# A minibinder against a transmembrane sensor

The target was a transmembrane sensor from Alphaproteobacteria.

Target sequence: MAKAEPLGSLVARIARWLPGRVIVADAALGRTRIRGLFDISDPERALDAAVRPTGGRLRRVSGLLAVISSV

Starting binder: SNENKLRNKYINEVHDHIDELDKLLKDFEAGKYSKKEKKDKKKAIDKAADALQKTLLALAELLGLKDVGKKFNEFKDDIKKLAALP

Computed backbone of the complex, before any changes:
């Protein structure tokens, strides 16, 4: 069952399967509710898919950090 | 508004610092370097990480973000572990 949850919560769940750290750099973006099924077996793709509907931007620093921002 | 201009300024700076740090880390991970070269590159990485940290924390204070400091410190620890590898 796919229920809407805040982006921040979804990112935290996905981040457990990523080797690096993930920062949501916009509180309003983190409170945006996202509906959908996210495949944790490909957590990088899941992260991209989670961020896209928010209109947010996902930036990476090597494999060690991802930063999610409004622009 | 003035807050929107400041937010956009910090966001743009964050992106620039991300680009710089990403390039430095990828170069460090891919290259074979002498002990002296590694020390110099580690200094550049630390400086770039500090610049990103400063701007990201300023953005976090402006936007009322939580846990950015803690997560960034965890990332800096990850950098230290990478830089300590032979």
């Amino acid at each position: 069952m796919a229920k809407a949850e805040p982006l921040g919560s979804l990112v935290a769940r996905i981040a457990r399967w990523l080797p690096g750290r993930v920062i949501v750099a916009d509180a309003a973006l983190g409170r945006t509710r996202i509906r959908g099924l996210f495949d944790i077996s490909d957590p990088e793709r899941a992260l991209d898919a989670a961020v896209r509907p928010t209109g947010g931007r996902l930036r990476r620093v090597s494999g060690l950090l991802a930063v999610i921002s409004s622009v | 508004s003035n807050e929107n201009k400041l937010r956009n300024k910090y966001i743009n700076e964050v992106h620039d610092h991300i680009d710089e740090l990403d390039k430095l880390l990828k170069d460090f991970e891919a290259g074979k370097y002498s002990k002296k070269e590694k020390k110099d590159k580690k200094k550049a990485i630390d400086k770039a990480a500090d610049a990103l940290q400063k701007t990201l924390l300023a953005l976090a204070e402006l936007l009322g973000l939580k846990d950015v400091g803690k997560k960034f410190n965890e990332f800096k620890d990850d950098i230290k572990k990478l830089a300590a590898l032979p």

All structures and binding changes described here were computed, not measured.

## The binder's loop and the target's arginines

With Gly64Lys, predicted binding improved. Neither residue at this binder loop position made steady contact with the target. Elsewhere, binder Lys71 gained a hydrogen bond to the backbone of target Val22, while binder Leu25 and Leu63 lost some packing, so the contacts gave no clear explanation. This variant became the template, the design on which further replacements were made.

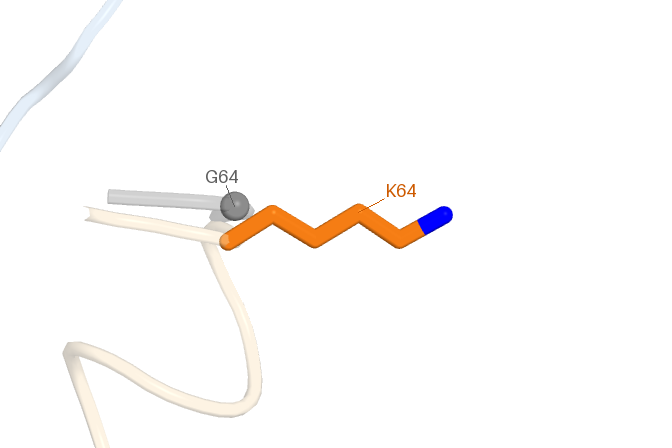
Gly64Lys, with the old side chain gray and the new one orange; target residues, blue in close-ups, are too distant to appear here. Only one of the repeated predictions is pictured each time, with dashes for its possible hydrogen bonds; the text counts only contacts that most of the models share.

The His15Asp variant's modelled binding was weaker than the template's. In helix 1, His15 had lain against target Arg57, Arg59 and Val71, hydrogen bonding to the arginines and the valine's backbone. Aspartate formed salt bridges with the arginines but retained packing only with Arg59. Complementary charge apparently could not make up for the ring's fit, and the replacement was dropped.

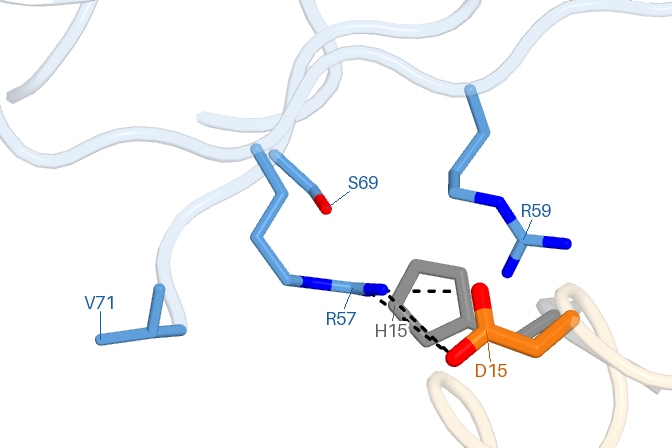
His15Asp beside target Arg57, Arg59, Ser69 and Val71.

Predicted engagement by the Asn8Ser + Glu74Arg variant waned sharply. Binder Asn8 had only grazed target Val71, and serine made no steady contact. In helix 3, Glu74 had formed a salt bridge with target Arg21, whereas arginine put like charges together. Repulsion was the likelier cause, though neither replacement was tested alone. Neither was kept.

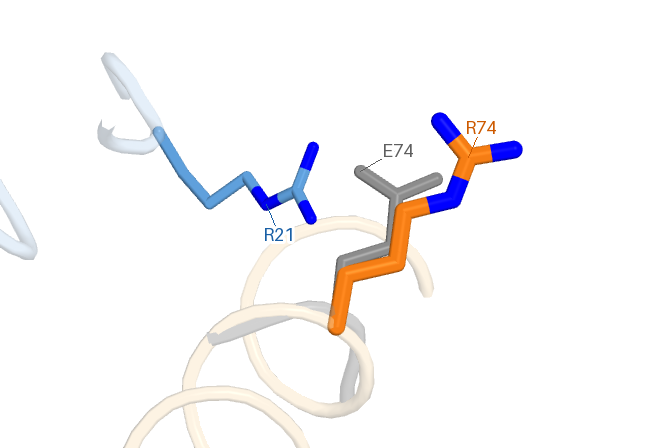
Glu74Arg beside target Arg21.

If the binder took on His15Asp + Lys71Val, its engagement was expected to be greatly impaired. Besides the histidine, this removed a helix 3 lysine that had rested against target Ile23 and bonded to the Val22 backbone. The variant could not be placed reliably on the target, so its contacts were unknown, and the template stood.

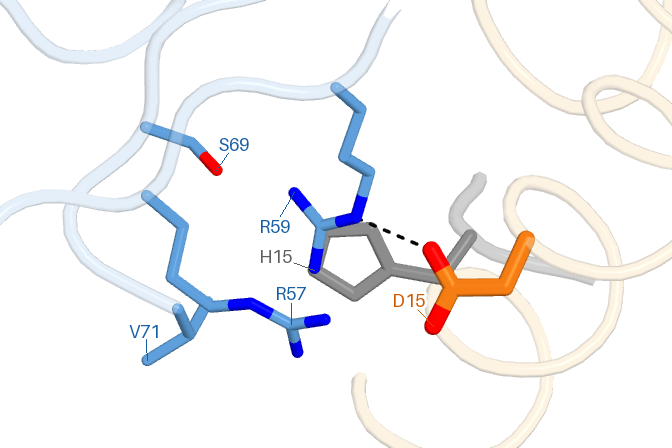
His15Asp with target Arg57, Arg59, Ser69 and Val71.

## The hydrophobic patch and its rim

Provided Ile18Phe + Ala48Val was present, the binder's computed hold loosened greatly. Ile18 in helix 1 had nestled among target Arg59, Val61 and Val67, while Ala48 in helix 2 had no steady target contact. No dependable arrangement of the complex emerged. Phenylalanine may have crowded the interface, or valine may have disturbed the binder's helices. Both were discarded.

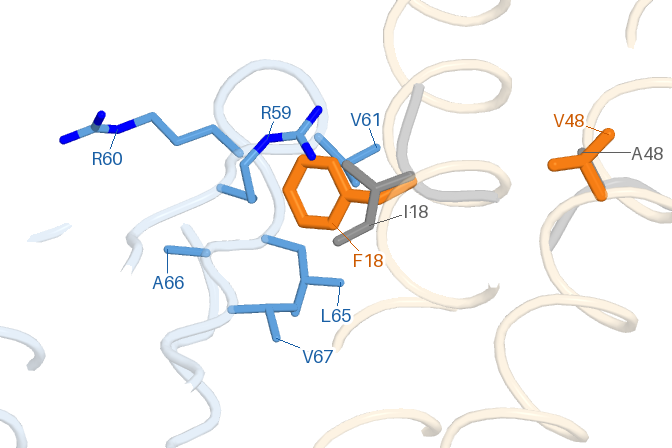
Ile18Phe + Ala48Val laid onto the earlier design's pose, with target residues including Arg59, Val61 and Val67.

Phe72Trp on the target: a large predicted impairment. Phe72 in helix 3 had packed against target Leu65, which tryptophan merely brushed. Binder His15 exchanged its contacts with target Arg57 for a hydrogen bond to Ser69, and binder Glu29 lost its bond to target Ser62. The bulkier ring may have shifted the whole binder, and it was not kept.

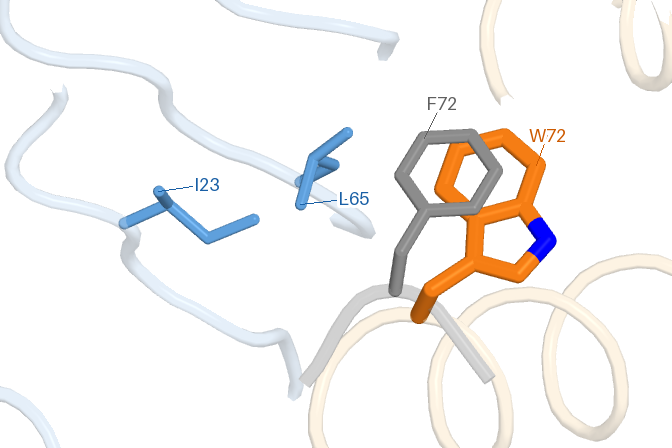
Phe72Trp near target Ile23 and Leu65.

With Leu63Phe, modelled binding improved. At the end of helix 2, leucine had skimmed target Ala25, Asp26 and Ala27, and phenylalanine made no steady contact. The benefit may have been indirect, since binder Asn8 now met target Val71 and binder Ile11 met target Ser69. Leu63Phe joined Gly64Lys in the template.

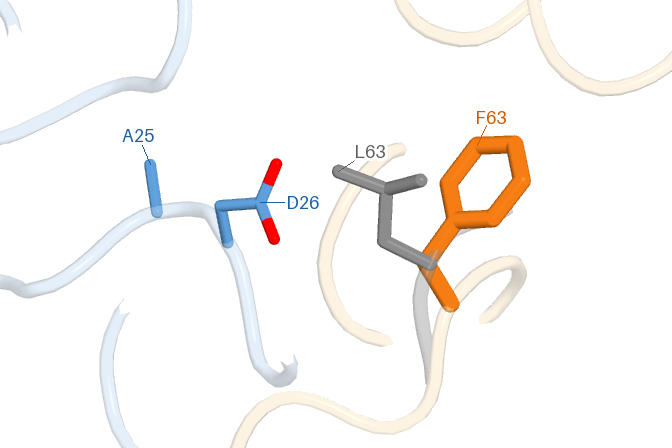
Leu63Phe near target Ala25 and Asp26.

## Polar contacts along helix 1

The Glu29Lys variant's predicted binding was on par with the template's. Lysine hydrogen bonded to target Ser62 as glutamate had, and binder Asp22 gained a bond to that serine. A hydroxyl can donate or accept hydrogen bonds, which may explain why either charge was tolerated. The template retained Glu29.

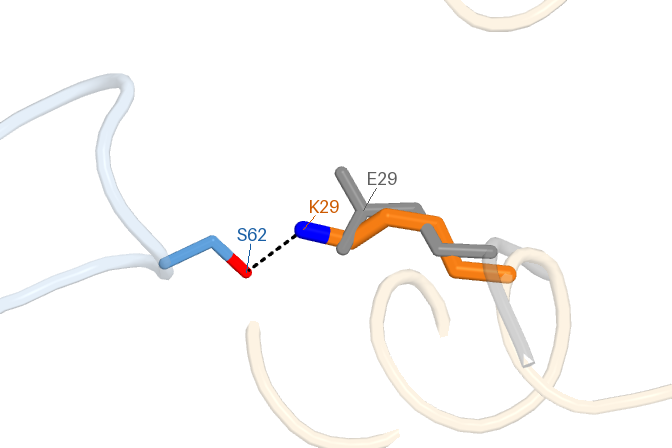
Glu29Lys beside target Ser62.

Computed engagement by the His15Asp variant, now built on the Phe63 template, waned. Aspartate again bridged to target Arg57 and Arg59 but lost the bond to the Val71 backbone. Binder Asn8 and Ile11 also lost their packing around target Ser69 and Val71, suggesting that histidine helped secure the end of the target chain. His15 stayed.

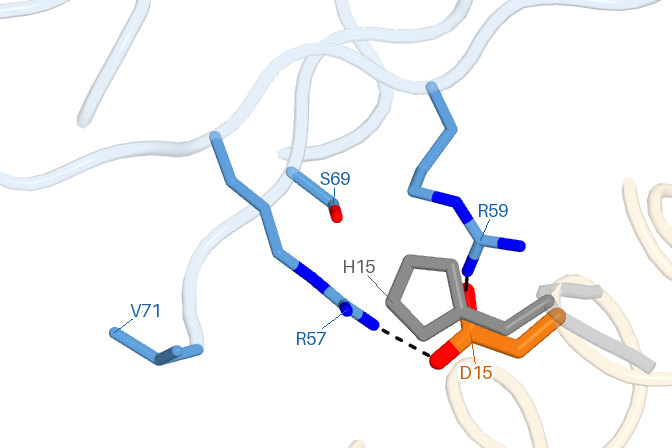
His15Asp near target Arg57, Arg59, Ser69 and Val71.

If the binder took on His15Asp + Glu29Lys, its engagement was predicted to be impaired. Binder Lys29 preserved the bond to target Ser62, while Asp15 formed the same salt bridges, with the same losses around target Ser69 and Val71. Given the single variants, aspartate probably accounted for the decline. The pair was set aside.

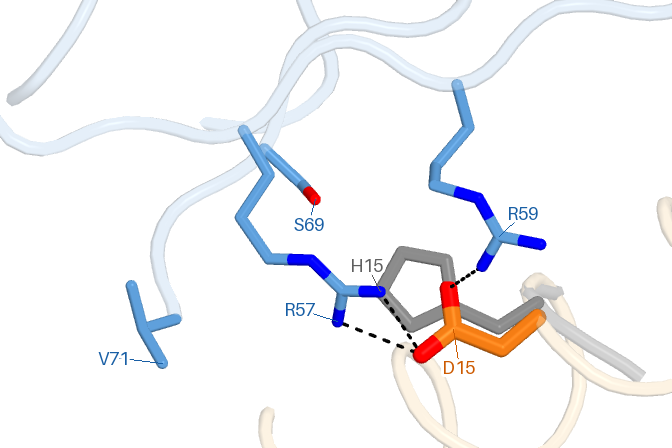
His15Asp alongside target Arg57, Arg59, Ser69 and Val71.

Provided His15Asp + Asp19Lys was present, the modelled hold loosened greatly. Binder Asp19, a helical turn from position 15, had formed a salt bridge with target Arg59. Lysine made no steady contact, and Asp15 now bridged only to Arg59. The drop exceeded that of His15Asp alone, suggesting that an acid at position 19 suited this positive surface. The template was unchanged.

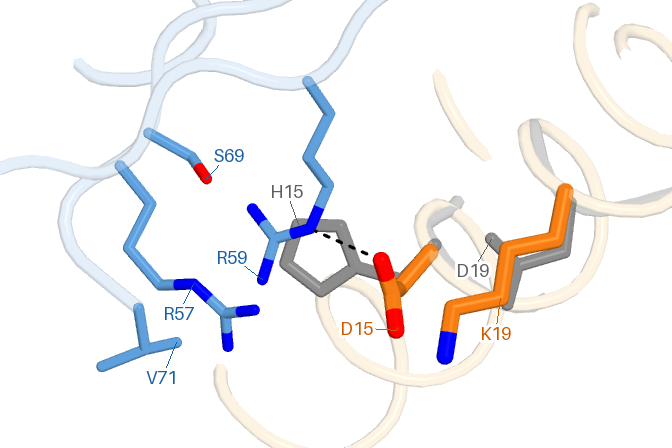
His15Asp + Asp19Lys with target Arg57, Arg59, Ser69 and Val71.

## Helices 1 and 3 across the target's strands

Phe75Trp on the target: a large computed impairment. In helix 3, Phe75 had covered target Val61, Leu64 and Leu65. Tryptophan kept the leucines but met Arg21 in place of Val61. The smaller ring seemed to fit this nonpolar patch better and was retained.

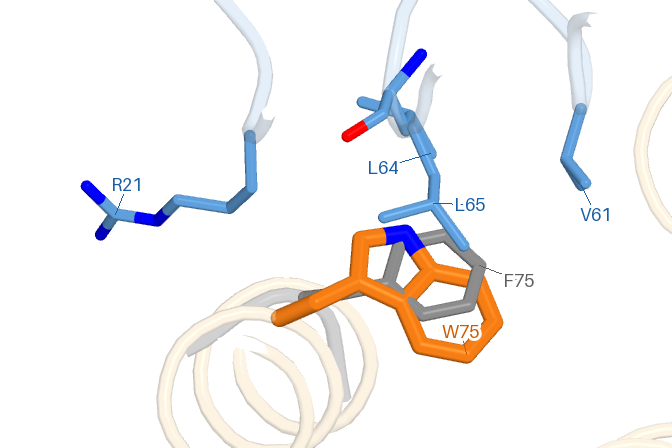
Phe75Trp among target Arg21, Val61, Leu64 and Leu65.

With His15Glu + Asp19Leu, predicted binding weakened substantially. Glutamate formed salt bridges with target Arg57 and Arg59 but, despite being longer than aspartate, also lacked histidine's bond to the Val71 backbone. Leucine gave up Asp19's salt bridge and found no steady partner. The two effects could not be separated, and neither replacement was kept.

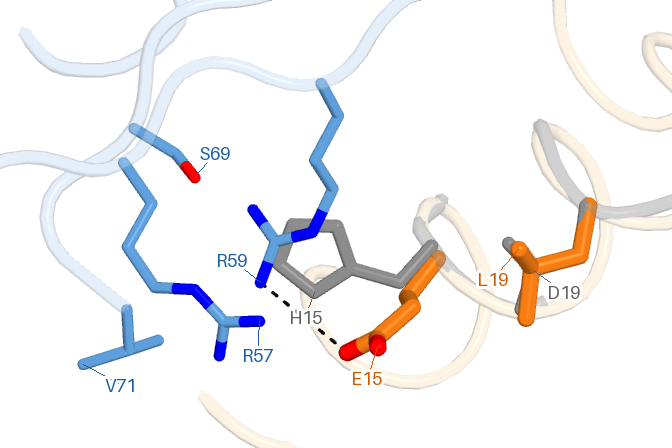
His15Glu + Asp19Leu with target Arg57, Arg59, Ser69 and Val71.

The Glu74Asp variant's computed binding was about equal to the template's. The shorter acid preserved both the packing and the salt bridge with target Arg21, so charge appeared to matter more than length here. Glu74 remained.

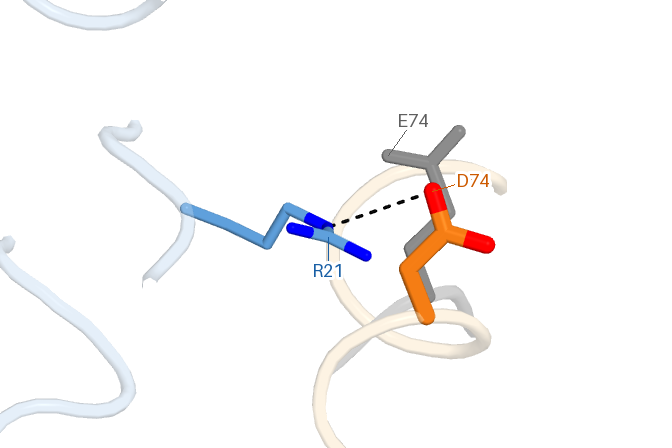
Glu74Asp beside target Arg21.

Modelled engagement by the His15Asp + Asp78Glu variant waned sharply. Asp15 again paired with the target's arginines and lost the bond to Val71. In helix 3, Asp78 had bridged to target Arg21 and leaned on Leu64; glutamate lost the bridge and scarcely reached the leucine. Since the pair fared worse than His15Asp alone, length probably did matter at position 78. Both were dropped.

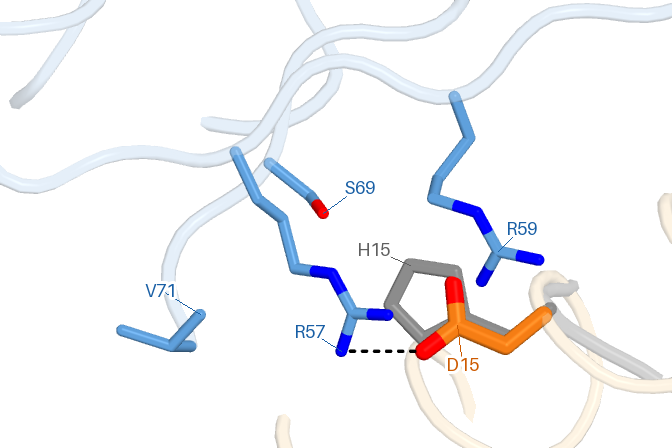
His15Asp facing target Arg57, Arg59, Ser69 and Val71.

If the binder took on Phe72His + Glu74Leu, its engagement was expected to be severely impaired. A more polar ring replaced the one touching target Leu65, and a nonpolar side chain replaced an acid paired with target Arg21. Either could have been costly, but the predicted complex was too uncertain to show new contacts. The template stood.

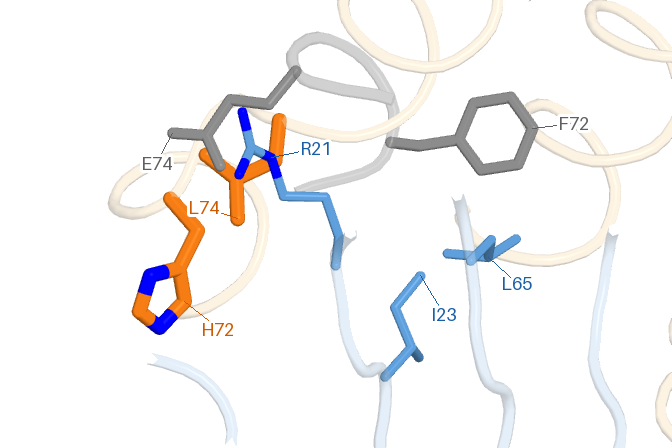
Phe72His + Glu74Leu laid onto the earlier design's pose, with target Arg21, Ile23 and Leu65.

## Helix 2 and the edge of the interface

Provided Lys42Met + Phe63Glu was present, the binder's predicted hold tightened. Position 42 had no steady target contact before or after. Unlike Phe63, Glu63 lay against target Asp26 and hydrogen bonded to the Ala27 backbone. Binder Leu56 also gained packing with target Ile23, while binder Asn8, Ile11 and Leu65 lost some of theirs. The new bond may have outweighed the closeness of like charges at Asp26, but methionine could also have contributed. Both replacements were kept.

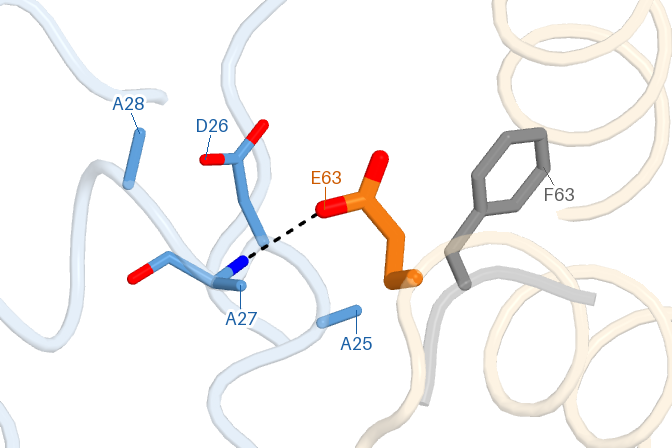
Phe63Glu near target Ala25, Asp26, Ala27 and Ala28.

## The whole interface

The best design carried Lys42Met + Leu63Glu + Gly64Lys relative to the start. Its predicted binding was far better than the starting binder's, and its interface was modelled with confidence.

Best design: SNENKLRNKYINEVHDHIDELDKLLKDFEAGKYSKKEKKDKMKAIDKAADALQKTLLALAELEKLKDVGKKFNEFKDDIKKLAALP

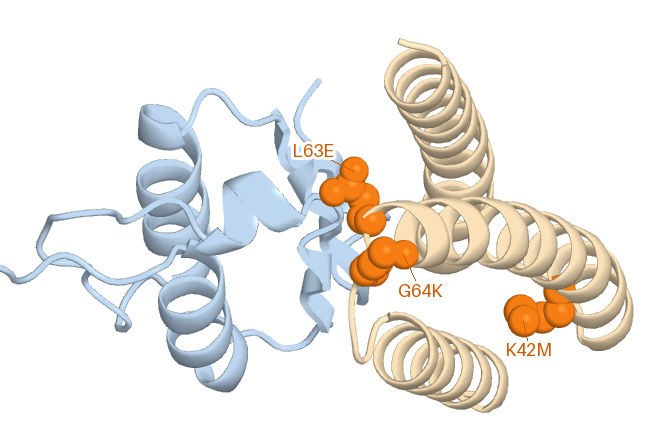
The whole complex, with the target pale blue, the binder pale orange and side chains that differ from the start as orange spheres.

The predictions favored a nonpolar center, with binder Ile18, Leu21 and Phe75 over target Val61, Leu64, Leu65 and Val67, and binder Leu56, Val68 and Lys71 against target Ile23. Around it, they favored histidine at binder position 15 to span target Arg57, Arg59 and Val71, and an acid at 19 for Arg59. Target Arg21 was best served by either acid at binder position 74 and probably aspartate at 78. Position 29 accepted glutamate or lysine, and the gains came from replacements at or beyond the rim.

The predictions disfavored an acid at 15, despite its salt bridges, and tryptophan in place of phenylalanine at 72 or 75. On the less direct evidence of paired replacements, they also argued against enlarging Ile18 or removing the acids that faced the target's arginines.